Mutating a nanobody against Fe2+ transport system protein A

The starting design is a nanobody that sits against a helical stretch and neighbouring loops of Fe2+ transport system protein A from Bacillota. No assay stands behind any of this: the structures and all effects on binding are computed.

Target: MNKSSQIISSCDMTRRQEGVVAELATDNGSILRKLMSMGILPGTRIKLIQKFPSYVFQVGYTQVAVDREIASVISVNV

Starting nanobody: QVQLQESGGGLVQAGGSLRLSCAASGSTFGIISMGWYRQAPGKQREFVAISVDRDTFYAGSVKGRFTISRDNAKNTVYLQMNSLEPEDTAVYYCNVRTRSGLYWGQGTQVTVSA

Co-folded model of the target and the binder:
């Protein structure tokens, strides 16, 4: 079996693609806290809904919108 | 380089409590976050809790039962685990993020007997 995981930035997901948050790749504590308070935690499943005009993710039963800067720090295992 | 030493694991009956500790040493300037992950046999490592500045965040499965805290003077993070259940059985890993990188401890075993 070829167990291959592909980790990409959430900015590189395609519409309707799902993945599991692998890490929040930032050394900015404020960005880290913001993402986590929105429910975006390591191990959380997210789905890309929209990229323009902003990134919208489905997280559980909630949709959250962020700009590209914030989206770019979300590493996702797809 | 940051070195992490976990302690406080062991065997406990269901409903019991344990307190884990993780001390960070070495180049500990600028710690951004300290947290805990766990891995049960045959499962992927999963997030448990993290402390970022003054805020704390928990996995849903442990919220209300586990409490993370920090002693910044000692560069130590704690995990108070109450109301333990057999499904909490795992190796618990300390995790620390600094400006120089993300660091992991060697883990401490927690076993919860029915």
């Amino acid at each position: 079996m070829n167990k291959s995981s592909q980790i990409i930035s959430s900015c590189d997901m395609t519409r309707r693609q799902e993945g599991v948050v692998a890490e929040l790749a930032t050394d900015n504590g404020s960005i880290l806290r913001k993402l986590m308070s929105m429910g975006i935690l390591p191990g959380t499943r997210i789905k890309l809904i929209q990229k323009f005009p902003s990134y919208v993710f489905q997280v559980g039963y909630t949709q959250v919108a962020v700009d590209r800067e914030i989206a770019s720090v979300i590493s996702v295992n797809v | 380089q940051v070195q992490l030493q976990e302690s406080g694991g062991g065997l406990v009956q269901a409903g019991g409590s344990l307190r884990l500790s993780c001390a960070a040493s070495g180049s500990t300037f600028g710690i951004i976050s300290m947290g805990w992950y766990r891995q049960a046999p045959g499962k992927q490592r999963e997030f448990v809790a993290i402390s970022v500045d003054r805020d704390t965040f928990y996995a849903g499965s442990v919220k209300g039962r586990f409490t993370i805290s920090r002693d910044n003077a000692k560069n130590t993070v704690y995990l108070q685990m109450n109301s333990l259940e057999p499904e909490d059985t795992a190796v618990y890993y300390c995790n620390v993020r600094t400006r120089s990188g993300l660091y992991w401890g060697q883990g401490t075993q927690v076993t919860v007997s029915a």

Numbering is sequential along each chain, with no antibody scheme. The binder's CDR2 covers the helix, with Ile50 on target Met36, Val52 on Leu32 and Arg33, Asp55 salt-bridged to Arg33, and Phe57 across Arg33, Met36 and Ser37. Framework Phe47 rests on target Leu41 and Pro42, CDR1 Ile32 meets Asp27, and CDR3 Arg97 hydrogen-bonds to the backbone of Leu24. Mutations always refer to the binder.

1. V52E and D55Y replace the valine on target Leu32 and Arg33 and the aspartate paired with Arg33. Against the starting design, the variant is predicted to bind far more weakly. It has no reliable pose, plausibly because it pushes charge into a nonpolar contact while removing a salt bridge.

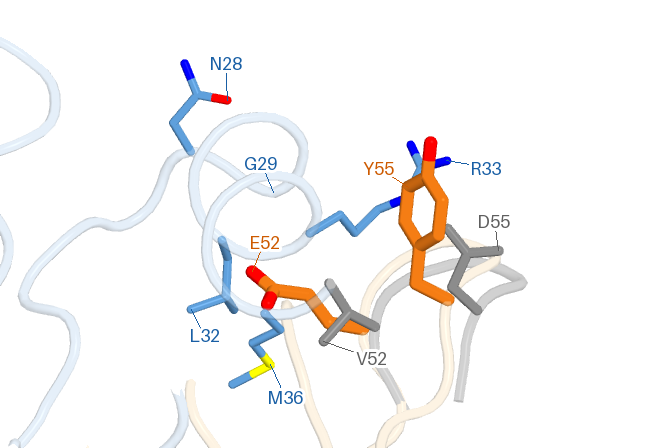
V52E and D55Y overlaid on the earlier pose near target Leu32 and Arg33, with old side chains gray, new ones orange and target residues blue. These views use one predicted model apiece and draw its polar contacts as dashes; some don't hold up in repeat predictions, and the text doesn't count them.

2. I32T changes the residue against target Asp27, and D55G removes the side chain paired with Arg33. This variant is a much weaker binder in the model. Its placement is uncertain, and the missing acid is again a suspect, though the polar threonine may contribute.

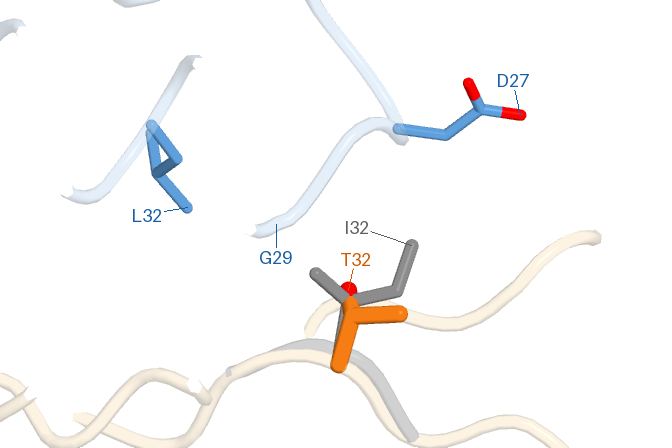
I32T overlaid on the earlier pose near target Asp27, Gly29 and Leu32.

3. I32V shortens the side chain on target Asp27, while S100R changes a CDR3 serine with no steady contact. On this prediction, the pair makes binding stronger, and it becomes the working design. Val32 still meets Asp27 and Arg100 makes no lasting contact, so the contacts leave the gain unexplained. Arg97 now bonds to the backbone of target Thr26.

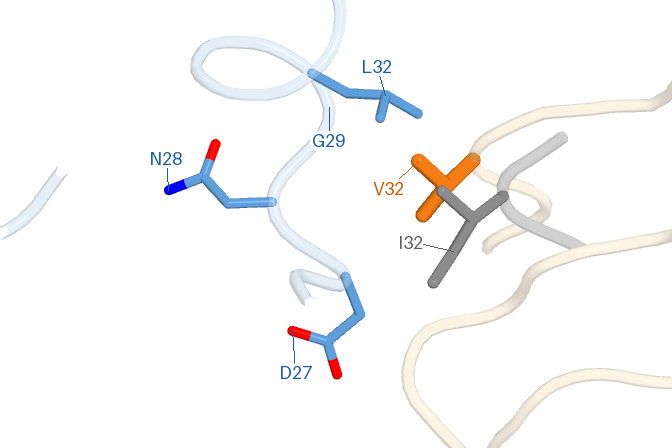
I32V beside target Asp27, Asn28, Gly29 and Leu32.

4. T98H and R99G alter two CDR3 residues that only graze target Asp27. Together they give a lower predicted affinity. His98 has no steady contact, Gly99 still brushes Asp27, and Arg97 loses its bond to Thr26. The mutations may unsettle the loop that positions Arg97.

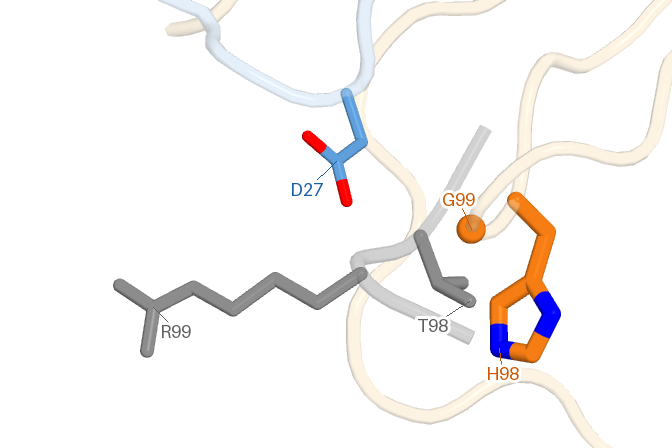
R99G and T98H near target Asp27.

5. V52E and D55L change the valine on target Leu32 and Arg33 and the acid that pairs with Arg33. With both, engagement will likely be severely impaired. No dependable pose emerges. Leucine cannot replace the charge pairing, and Glu52 apparently does not compensate.

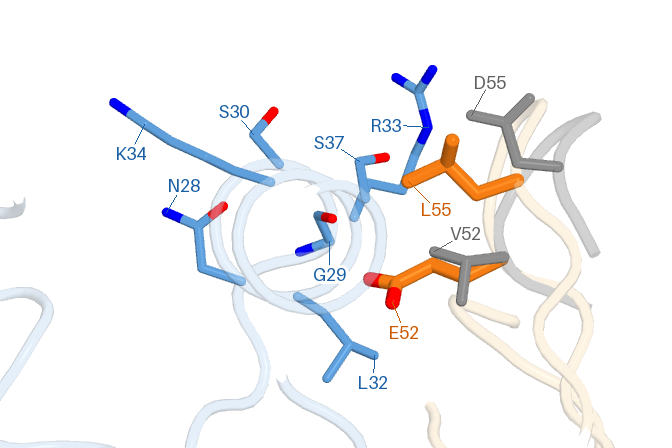
V52E and D55L overlaid on the earlier pose near target Leu32, Arg33 and Ser37.

6. V52Y enlarges the residue on target Leu32 and Arg33, and R97N shortens the one bonded to the Thr26 backbone. Compared with the working design, predicted binding is far weaker. The model cannot settle on a pose. Tyrosine may crowd the helix, and asparagine may fall short of the backbone.

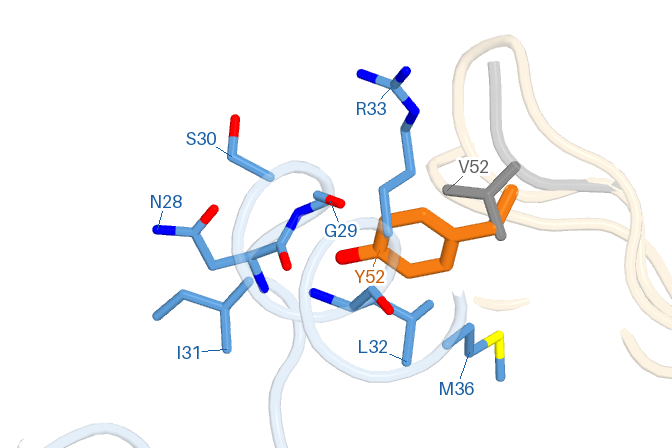
V52Y overlaid on the earlier pose near target Gly29, Leu32 and Arg33.

7. R99I alone replaces an arginine in light contact with target Asp27. The result is a weaker predicted binder. Ile99 touches Asp27 just as lightly, so contacts do not explain the drop. Losing a positive charge near the acid might matter in this background.

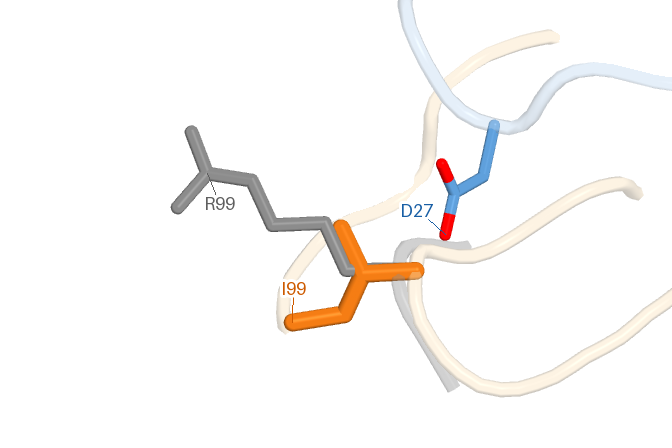
R99I beside target Asp27.

8. V32F puts a ring where valine meets target Asp27, and R97S replaces the arginine bonded to Thr26. By this prediction, binding becomes much weaker, with no trustworthy pose. Crowding at position 32, lost reach at 97, or both could be responsible.

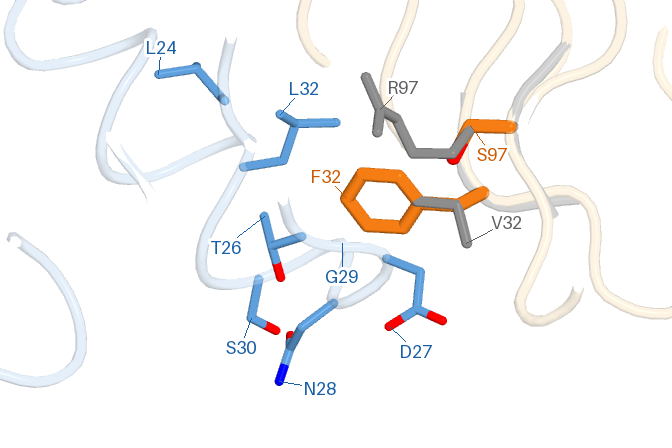
V32F and R97S overlaid on the earlier pose near target Leu24, Thr26 and Asp27.

9. D53Q swaps a CDR2 aspartate lying against target Arg33 for a longer, neutral amide. Predicted affinity is about the same, and the working design stays as it is. Gln53 hydrogen-bonds to Arg33, perhaps making up for the charge given away.

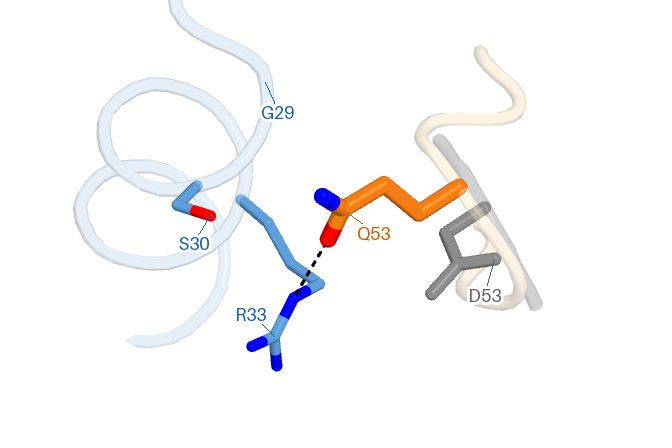
D53Q beside target Gly29, Ser30 and Arg33.

10. V52E, D55Q, F57I and R97P change the valine on target Leu32 and Arg33, the acid paired with Arg33, the ring on Met36, Ser37 and Leu41, and the arginine bonded to Thr26. Engagement is expected to suffer badly. No convincing pose remains, and with so many contacts disturbed, no single mutation can be blamed.

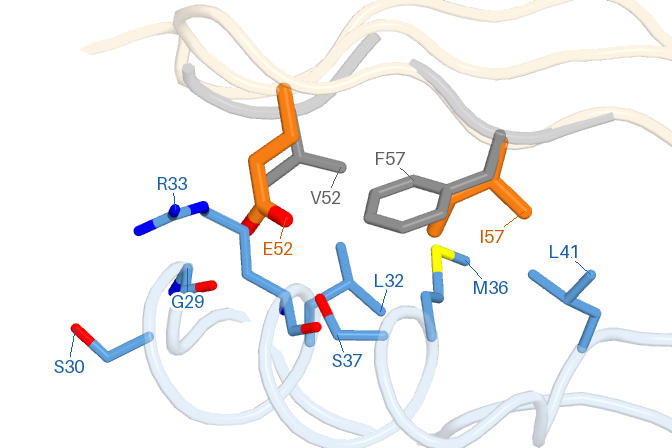
F57I and V52E overlaid on the earlier pose near target Arg33, Met36 and Leu41.

11. D53Q, Y58F, T98V and R99I alter the aspartate on target Arg33, a tyrosine grazing Leu41, and the two residues grazing Asp27. Versus the working design, this variant is predicted to bind more tightly, and all four are carried forward. Gln53 lies against Arg33 and hydrogen-bonds to it and Ser30, while Phe58 and Val98 remain peripheral. Ile99 packs against Asp27, Arg97 settles onto Thr26 and Asp27, and the backbone of Arg100 bonds to Asp27. Since D53Q alone was neutral and R99I alone unfavorable, the gain seems to depend on their context, perhaps a better-seated CDR3.

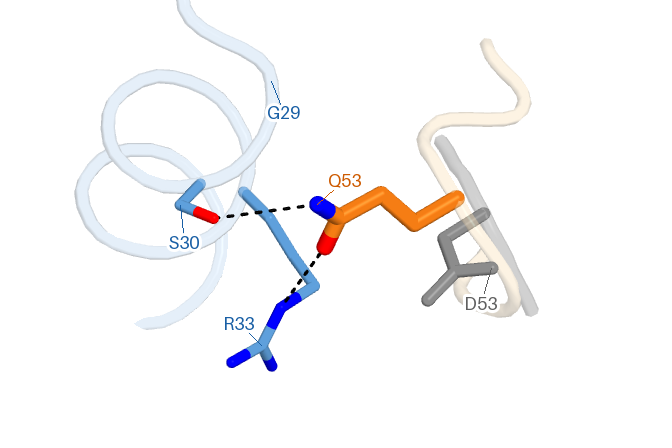
D53Q with target Gly29, Ser30 and Arg33.

12. V52G, Q53A, F57R and L102K replace the valine on target Gly29, Leu32 and Arg33, the glutamine bonded to Ser30 and Arg33, the ring spanning Arg33 to Leu41, and a leucine skimming Glu23. The model makes this a far weaker binder and cannot place it reliably. Much of the helix-facing surface is stripped away, and Arg57 may repel target Arg33.

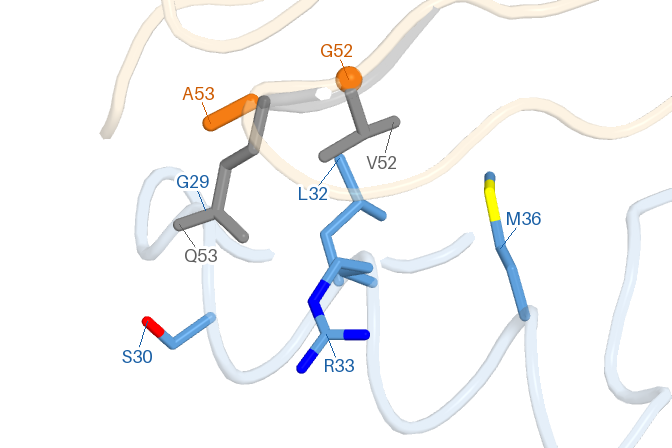
Q53A and V52G overlaid on the earlier pose near target Ser30, Leu32 and Arg33.

13. R54G removes a CDR2 side chain with no steady target contact. On this prediction, binding gets stronger, and the mutation joins the working design. Gly54 makes no steady contact either, so the effect is presumably indirect. Glycine may ease the loop's turn, or it may help to shed a positive charge from the loop facing target Arg33.

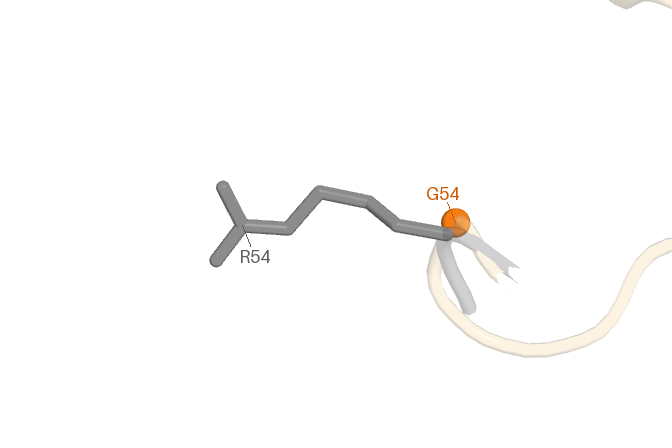
R54G, with no target residue close enough to draw.

14. F57Y adds a hydroxyl to the ring on target Arg33, Met36, Ser37 and Leu41, and R100M changes the residue whose backbone bonds to Asp27. Predicted affinity is heavily compromised. Tyr57 loses Arg33 but keeps the other contacts, Gln53 gains packing on Arg33, and Met100 keeps the backbone bond. The hydroxyl may fit poorly, or Arg100's charge may have helped near Asp27; this variant cannot separate the two.

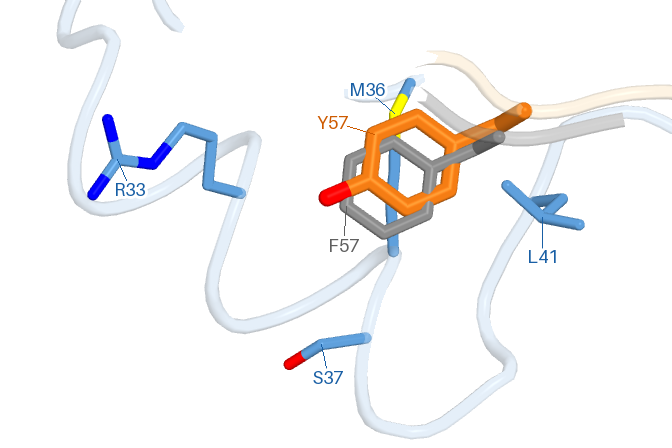
F57Y against target Arg33, Met36, Ser37 and Leu41.

15. I50E, R97Y, V98L and I99L change the isoleucine on target Met36, the arginine bonded to the Leu24 and Thr26 backbones, and two residues now only brushing Asp27. If the binder takes these on, engagement will likely be greatly impaired. The pose is unresolved. A charge against methionine and the loss of arginine's hydrogen bonds are both plausible causes.

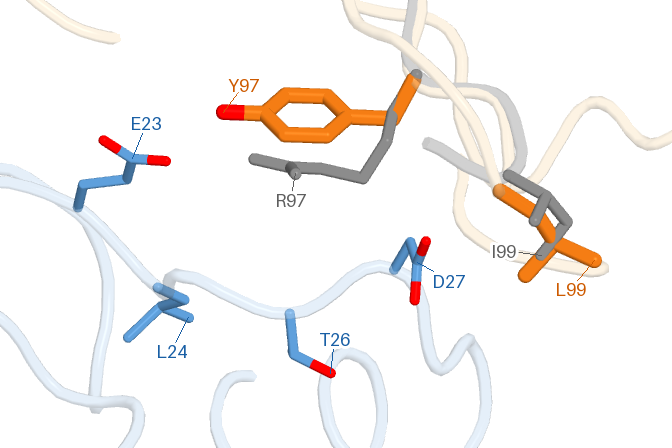
R97Y and I99L overlaid on the earlier pose near target Leu24, Thr26 and Asp27.

16. F29S replaces a CDR1 ring with no steady contact, and D55E lengthens the acid paired with target Arg33. The variant is predicted to bind more tightly than the working design, and both are kept. Glu55 retains the packing and salt bridge, while Ser29 stays out of steady contact. The longer acid may pair more comfortably, but an indirect effect of F29S is also possible.

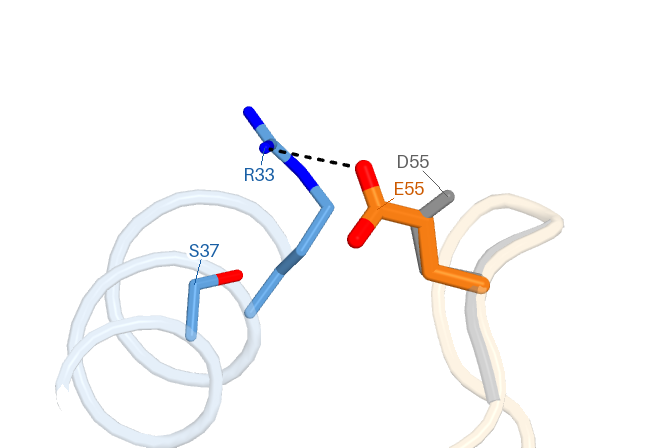
D55E beside target Arg33 and Ser37.

That last variant is the best overall, with a confidently modelled interface and far stronger predicted binding than the start. It carries F29S, I32V, D53Q, R54G, D55E, Y58F, T98V, R99I and S100R.

Final nanobody: QVQLQESGGGLVQAGGSLRLSCAASGSTSGIVSMGWYRQAPGKQREFVAISVQGETFFAGSVKGRFTISRDNAKNTVYLQMNSLEPEDTAVYYCNVRVIRGLYWGQGTQVTVSA

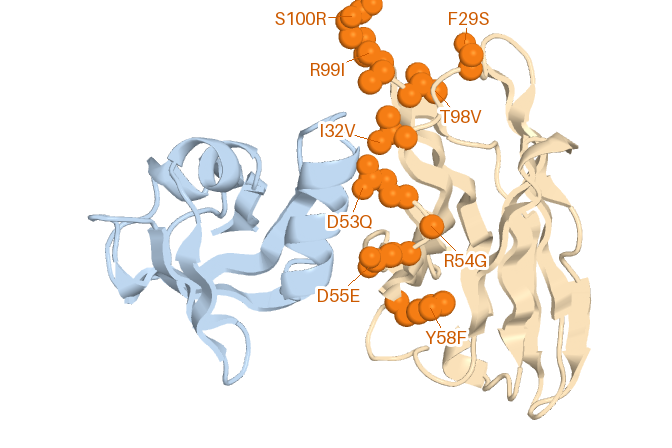
The final complex, with the target pale blue, the binder pale orange and side chains that differ from the start as orange spheres.

The predictions favor surrounding target Arg33 with an acid at binder position 55, a compact valine at 52 and a hydrogen-bonding glutamine at 53, with glycine at 54 beside them. Target Met36, Leu41 and Pro42 suit nonpolar partners: Ile50, Phe57 and Phe47, though the last was never varied. On the other side, the long Arg97 reaches the Leu24 and Thr26 backbones, while Val32, Ile99 and the backbone of Arg100 meet Asp27.

The models argue against removing the acid at 55, putting charge against the nonpolar patch, adding bulk at 32, or replacing Val52, Phe57 or Arg97. Those warnings all come from combined mutations, so each is less certain individually. Positions outside the contact surface also deserve attention, as R54G shows.